Changes to a nanobody against a FeoA domain protein

The target is a FeoA domain protein from Clostridia, shown here as what may be a single domain of it: MKNIMKLSEVPVNYTAKIINNHLKGLPKQRLLDLGIIKGSKIYVLRKSAWGDPTAYFVKGTCIALRVEEANNIEVELWD

The starting nanobody (VHH), numbered sequentially along its chain rather than by an antibody scheme, is: QVKLQQSGGGLVQPGGSLRLSCAASESLRSIPIGGWYRQAPGNQRELVATILRNGDTYYADSVKGRFTISRDNAKNTVYLQMNNLEPGDTAVYYCNLIKLTPSVEDINYWGQGTQVTVSS

Here is the predicted structure of the unmutated complex.
């Protein structure tokens, strides 16, 4: 059984699979509009120089998420 | 500024193979995302394949099992091996490298384009 973890806990250069998106409102709609849904692979690119936000690569697009946003996304590590 | 020089491509019969190359002017070790796009006349540019710094790859459904993206950090080059080519693969192919600023904004670099023609 694979461990479910928060997206914010995934190390840089790792890929995870989205299990649940607990965001509400506009932040959730933003991800849905980009096609980022359950089962999407999301790769952790790097943190900004200031530590937050973190850049992710998903569905051919770079997106930045703050830790409070990434905390609301459950993932499992992609082997 | 990263400069990209593409090579490869050309005319091939259906079922044939080609390998595209994209040489970067700086180390690929600092570049987290490489990819190939293609554009046929009258169509929008579409993603073909992506390779990440960690080695993970992604492919468009239309090319899965036929195309392989790879990178050679020693040569600072990204490759696209295209096997079992079909007339529908005819397009100009563009390599793309993406860097991030310290504020994690993406900067896209594009190659000059390489024509691939698959004629029956």
């Amino acid at each position: 059984m694979k461990n479910i973890m928060k997206l914010s806990e995934v190390p840089v250069n790792y890929t995870a699979k989205i299990i649940n998106n607990h965001l509400k409102g506009l932040p959730k709609q933003r991800l849905l509009d980009l096609g980022i849904i359950k089962g999407s692979k999301i790769y952790v690119l790097r943190k900004s120089a200031w530590g937050d936000p973190t850049a992710y690569f998903v569905k051919g697009t770079c997106i930045a998420l703050r830790v409070e946003e990434a905390n609301n996304i459950e993932v499992e590590l992609w082997d | 500024q990263v400069k990209l020089q593409q090579s490869g491509g050309g005319l091939v019969q259906p079922g044939g193979s080609l390998r595209l190359s994209c040489a970067a002017s700086e180390s690929l070790r600092s570049i987290p995302i490489g990819g190939w796009y293609r554009q046929a006349p009258g169509n929008q540019r579409e993603l073909v394949a992506t390779i990440l710094r960690n080695g993970d790859t992604y492919y468009a459904d239309s090319v899965k099992g036929r195309f392989t993206i790879s990178r050679d950090n020693a040569k600072n080059t990204v490759y696209l091996q295209m096997n079992n080519l079909e007339p529908g693969d005819t397009a100009v192919y563009y390599c793309n490298l993406i860097k991030l600023t310290p504020s994690v904004e993406d900067i896209n670099y594009w190659g000059q384009g390489t024509q691939v023609t698959v004629s029956s």

All structures and outcomes below are computed rather than measured, so real binding may differ.

Variant 1. The change L100V shortens a CDR3 side chain that rests against the target's L45 and R46. The variant is predicted to bind more weakly than the starting design, which remains the current lead. The model cannot place it with confidence, leaving no contacts to inspect. Valine may simply reach less of this patch in the loop as it stands.

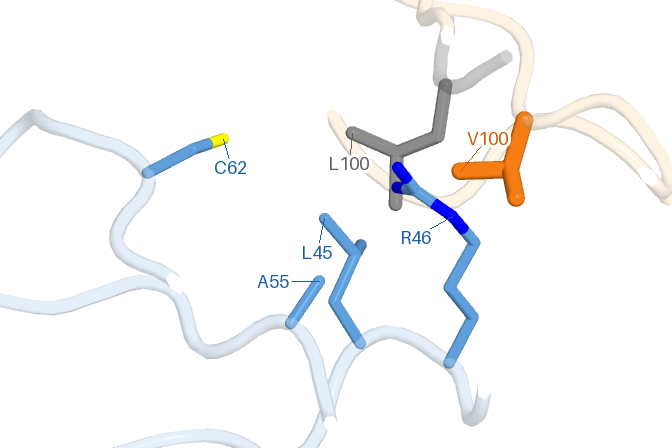
L100V beside target L45, R46, A55 and C62, with the old side chain in gray, the new one in orange and the target's residues in blue. Each close-up shows one of several predicted models, with close polar atoms joined by dashes; the description keeps to bonds found in a majority of the models.

Variant 2. N54G removes a CDR2 side chain that hydrogen bonds to the backbone of target N13 and leans on target Y43. This is expected to reduce affinity, and the change is dropped. No reliable complex emerges. Glycine cannot make a side-chain hydrogen bond and also loosens the backbone, either of which could matter.

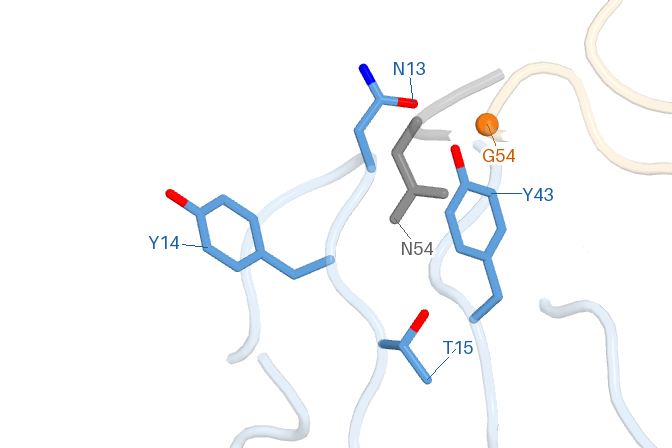
N54G with target N13, Y14, T15 and Y43.

Variant 3. In CDR1, P32W replaces a proline that touches the target's L45. By the model, the variant is less likely to bind, so proline stays. Its position on the target is uncertain. Tryptophan may be too large for the space, or the loop may need the stiffness of proline.

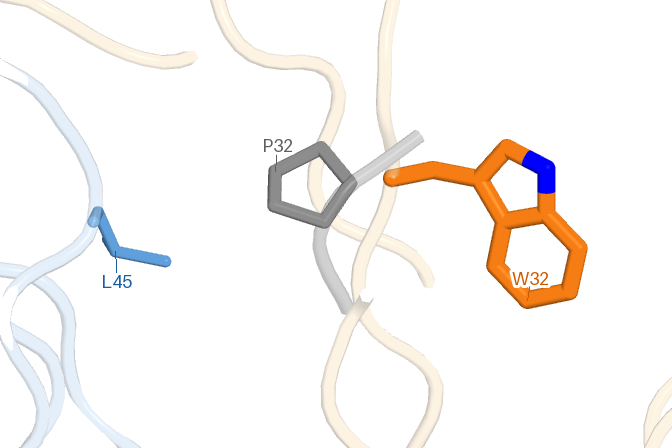
P32W next to target L45.

Variant 4. P32K and N54L come together, altering the CDR1 contact with target L45 and the CDR2 contacts with target N13 and Y43. The pair is predicted to bind more weakly and is set aside. The model settles on no clear arrangement. Lysine brings a charge near a hydrophobic residue and leucine cannot hydrogen bond through its side chain, but the two effects cannot be separated.

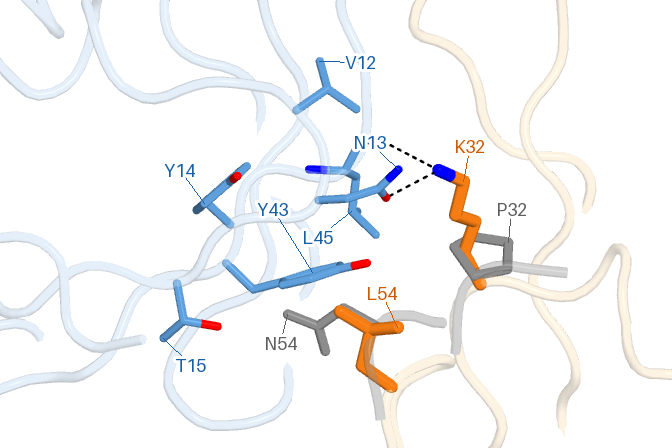
P32K and N54L with target V12, N13, Y14, T15, Y43 and L45.

Variant 5. D106T changes a CDR3 aspartate that lies against the target's C62. It is expected to enhance affinity, and this variant becomes the current lead. Threonine keeps the C62 contact, while binder T101 loses its backbone hydrogen bond to target R46. The contacts alone do not explain the gain. Plausibly, a neutral side chain with a methyl group suits the largely nonpolar cysteine better than a carboxylate, which is costly to strip of water.

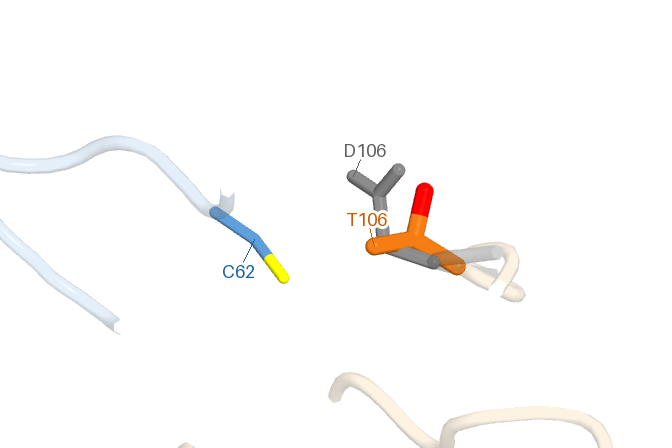
D106T beside target C62.

Variant 6. T101P puts proline at a CDR3 position that only grazes target R46 in the current lead. The model rates the variant less likely to bind, and it is not kept. No dependable binding mode is found. Proline restricts backbone angles and lacks an amide hydrogen, so it could disturb the loop even where the side chain does little.

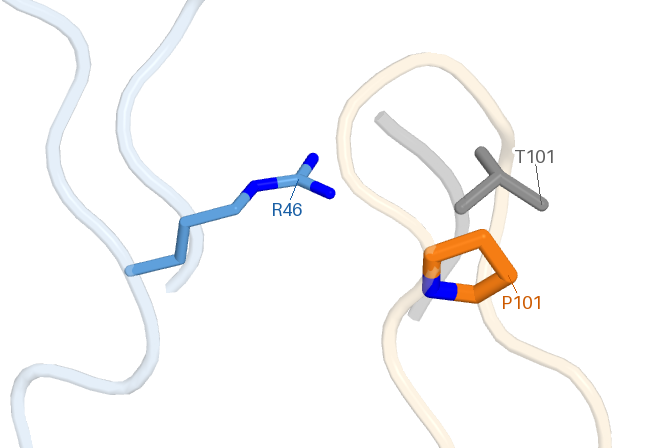
T101P near target R46.

Variant 7. D56S shortens a CDR2 residue that hydrogen bonds to the target's T15. Predicted affinity is about the same, and the current lead keeps its aspartate. Serine makes no consistent contact with the target. The lost hydrogen bond seems to be worth little, as is common when water can take over as a partner.

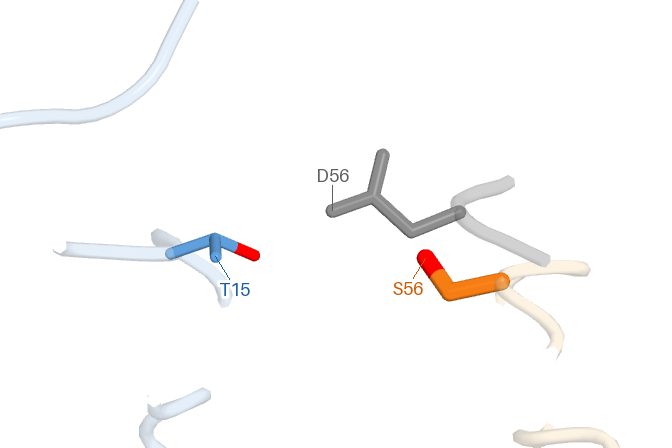
D56S with target T15.

Variant 8. I33V trims a CDR1 side chain that sits on target L45 and F57. The variant is about as likely to bind as the current lead, by the model, and is not adopted. Valine holds F57 but no longer reaches L45, and binder I98 touches target C62, as it did in the starting design. The slightly smaller hydrophobic residue apparently covers enough of this surface.

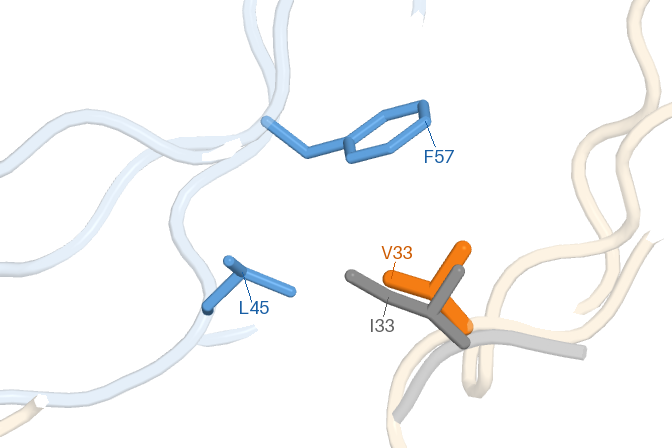
I33V against target L45 and F57.

Variant 9. T101K puts a long, positive side chain in place of the CDR3 threonine that skims target R46. Affinity is expected to stay much the same, so threonine remains. Lysine also scarcely meets R46. This side chain probably points toward solvent, which supports the idea that proline's trouble lay in the backbone.

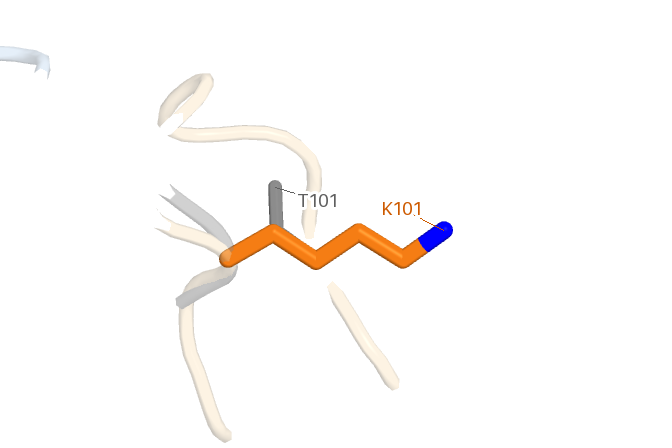
T101K, with no target residue close enough to be drawn.

Variant 10. N54G and L100V are combined. In the current lead, binder N54 hydrogen bonds to target T15 and the N13 backbone and touches Y43, while binder L100 covers target L45 and R46. The combination is predicted to bind more weakly and is discarded. G54 only brushes Y43. V100 leaves L45 but stays on R46, adding a backbone hydrogen bond to it. Binder P102, S103 and V104 pick up target R46, W50 and P53, respectively. These CDR3 gains may fail to offset the lost contacts, though neither change can be singled out.

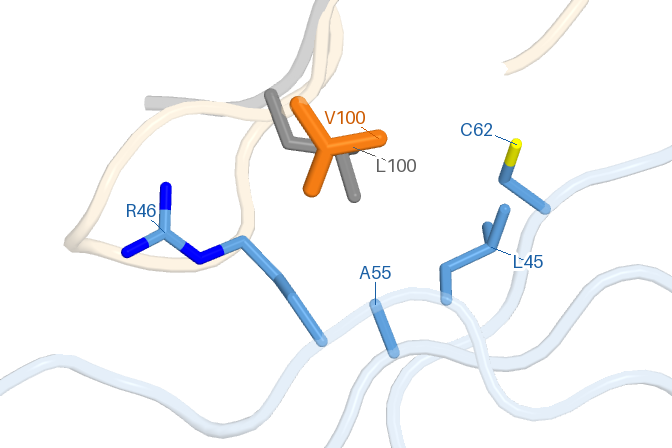
L100V, one of the two changes, with target L45, R46, A55 and C62.

Variant 11. R53L replaces a CDR2 arginine that hydrogen bonds to target N13 and to the backbone of target L45. The model expects essentially unchanged affinity, and the current lead stands. Leucine makes only glancing contact with N13 and Y43. The arginine's bonds look useful in a structure, yet they probably add little net strength.

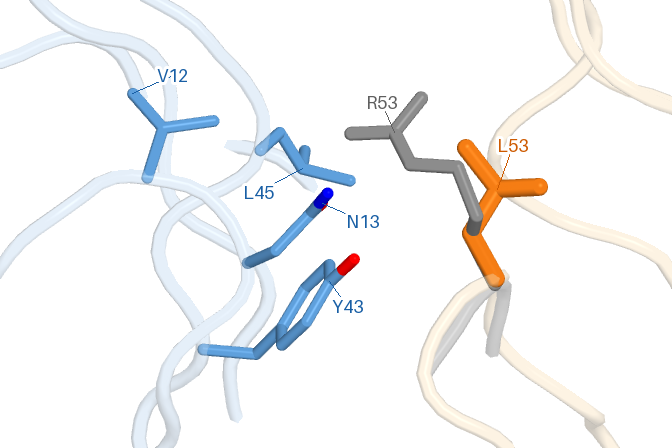
R53L with target V12, N13, Y43 and L45.

Variant 12. V104A cuts back a CDR3 side chain nestled among the target's R46, S48 and A55. This variant is predicted to bind much more weakly and is rejected. The model loses any firm placement of the nanobody. So large an effect from removing two methyl groups suggests that this residue anchors the loop in a hollow that alanine cannot fill.

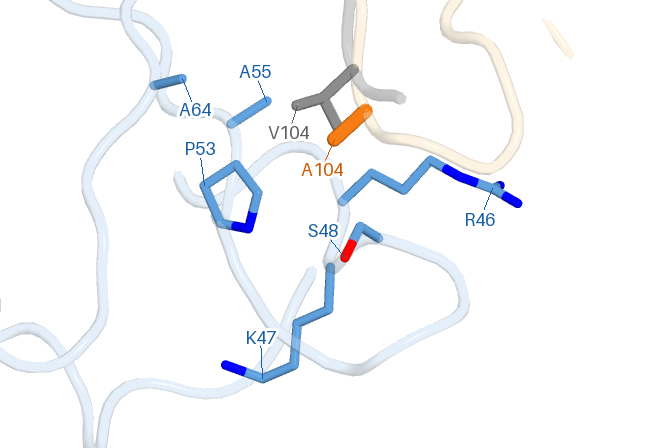
V104A among target R46, K47, S48, P53, A55 and A64.

Variant 13. R53F puts an aromatic ring in place of the CDR2 arginine bonded to target N13 and the L45 backbone. Predicted binding is about level with the current lead, which is retained. Phenylalanine hardly touches N13 and Y43. Binder L100 and T101 gain backbone hydrogen bonds to target R46, while binder V104 loses its contact with that residue. With three unlike side chains faring similarly, position 53 appears permissive.

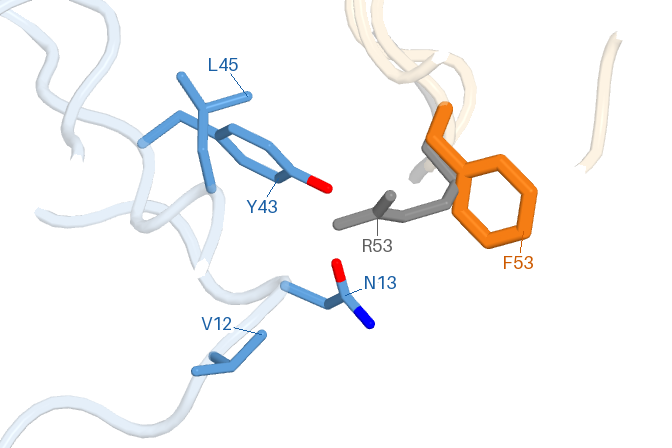
R53F with target V12, N13, Y43 and L45.

Variant 14. L100F and T101V alter neighboring CDR3 residues, the first lying on target L45 and R46 and the second barely reaching R46. Together they are expected to reduce affinity, and neither is carried forward. F100 extends to target A55 and C62 as well, while V101 remains marginal. Binder Y58 gains target K59 and G60, and framework L47 gains G60. However, binder P32 leaves target L45 and binder V104 leaves target R46. The ring may nudge the nanobody out of its seat, although the valine could contribute. More contacts need not mean a better fit.

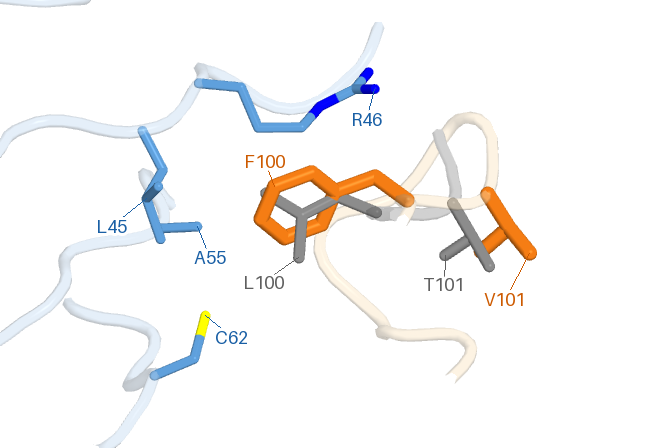
L100F and T101V with target L45, R46, A55 and C62.

Variant 15. L52Y and L100F enlarge two leucines, one in CDR2 against target Y43 and F57, the other in CDR3 against target L45 and R46. By the model, this variant is far less likely to bind, and both leucines stay. It yields no trustworthy complex. Crowding at position 100 or a poorly accommodated tyrosine hydroxyl at 52 could be responsible, but neither is tested alone.

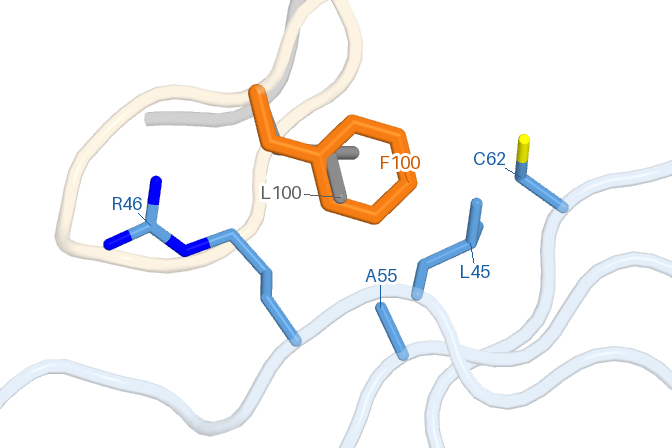
L100F, one of the two changes, with target L45, R46, A55 and C62.

Variant 16. V104L lengthens the CDR3 side chain that meets target R46, S48 and A55. The variant is predicted to bind more tightly and becomes the current lead, now carrying D106T and V104L. Leucine keeps those contacts and also reaches target P53 and T54. It probably fills more of the hollow where the target's loop meets its strands, consistent with the large predicted loss for alanine.

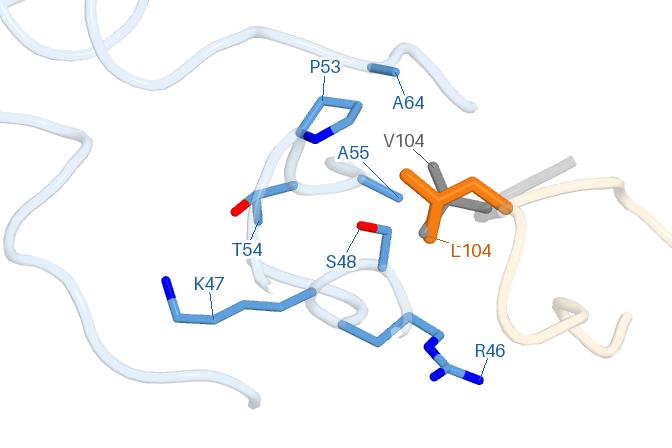
V104L among target R46, K47, S48, P53, T54, A55 and A64.

Variant 17. L104I swaps in an isomer of the CDR3 leucine that contacts target R46, S48, P53, T54 and A55. Affinity is expected to fall, so leucine is kept. Isoleucine touches the very same residues, and the contacts therefore do not explain the difference. Shape may, since isoleucine branches next to the backbone and leucine one carbon farther out.

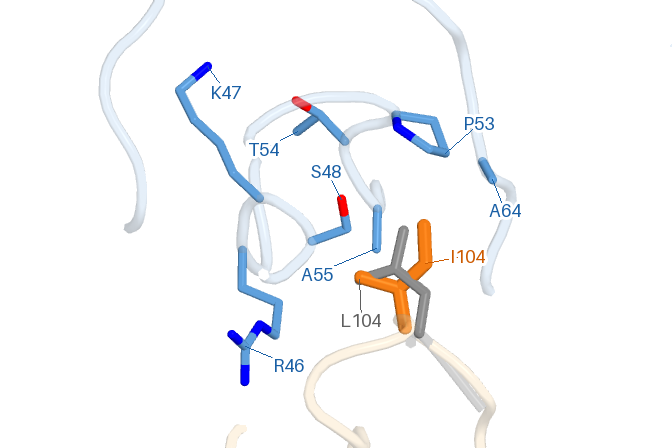
L104I among target R46, K47, S48, P53, T54, A55 and A64.

Variant 18. L52F and L100V are made together. Binder L52 lies on target Y43 and F57, and binder L100 lies on target L45 and R46, now with a backbone hydrogen bond to R46. The pair is expected to enhance affinity, and both changes enter the current lead. F52 adds target T15, while V100 preserves all of leucine's contacts. Binder I33 gains target Y43. Binder N54 draws closer to target N13, adding a backbone hydrogen bond and giving up T15 and Y43, and binder Y58 leaves target K41. A phenyl ring plausibly suits the two target aromatics. L100V was unfavorable in earlier settings, so its effect may depend on its surroundings, and neither change can take sole credit.

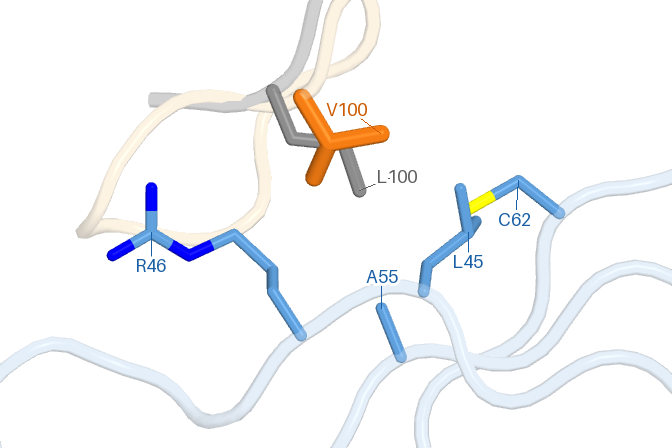
L100V, one of the two changes, with target L45, R46, A55 and C62.

Variant 19. V100Y puts a large aromatic residue where the CDR3 valine touches target L45 and R46 and bonds to R46 through its backbone. The variant is predicted to bind much more weakly, and valine stays. The model cannot dock it convincingly. Both variants containing F100 also lost ground, which suggests too little room for a ring here.

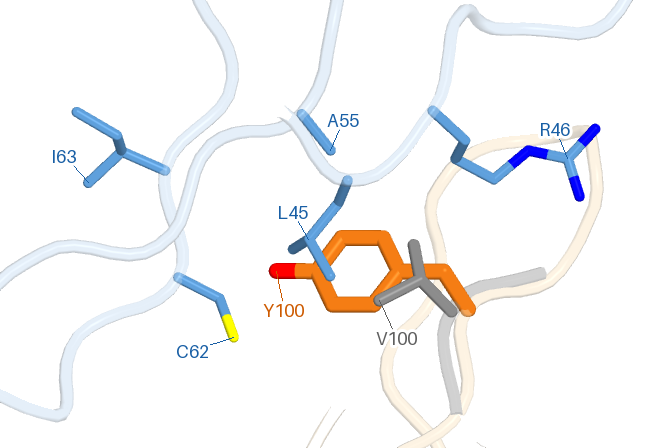
V100Y with target L45, R46, A55, C62 and I63.

The best design overall is variant 18, carrying L52F, L100V, V104L and D106T. It is predicted to bind much more tightly than the starting nanobody, although the model is only moderately confident of its interface.

Its sequence is: QVKLQQSGGGLVQPGGSLRLSCAASESLRSIPIGGWYRQAPGNQRELVATIFRNGDTYYADSVKGRFTISRDNAKNTVYLQMNNLEPGDTAVYYCNLIKVTPSLETINYWGQGTQVTVSS

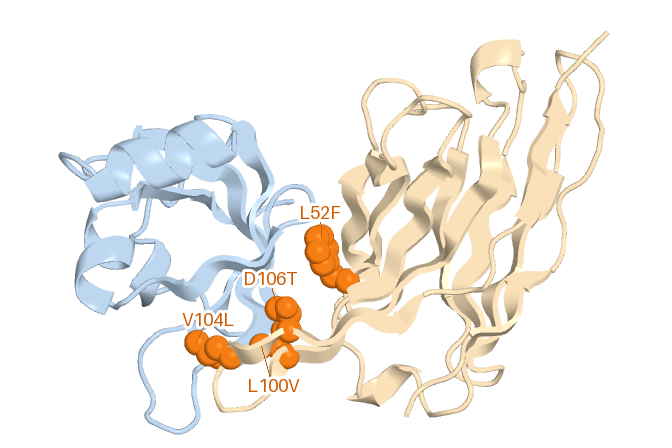
The whole final complex, with the target in pale blue, the binder in pale orange and the side chains that differ from the start as orange spheres.

Against this target, the predictions favor hydrophobic side chains of well-matched size. The clearest case is binder position 104, where leucine fits among target R46, S48, P53 and A55 better than valine or isoleucine, and alanine does far worse. Position 100 favors an aliphatic residue over target L45 and R46, with valine succeeding only in the design that also carries F52 and L104. At 106, neutral threonine is preferred to aspartate beside target C62. Binder P102, never varied, also ties this loop to the backbone of target A49.

On the target's strands, Y43, L45 and F57 offer a hydrophobic surface, covered in the best design by binder P32, I33, T50, F52 and I98. Valine is tolerated at 33. At the edge, the predictions favor keeping binder N54, which hydrogen bonds to target N13. Positions 53, 56 and 101 appear more forgiving, although binder D56 ends up bonded to target T15 and in a salt bridge with target K41.

The predictions argue against shrinking residue 104, placing an aromatic ring at 100, putting proline at 101, and replacing P32 or N54 with the residues tried. Tyrosine at 52 also warrants caution, though it appears only alongside F100.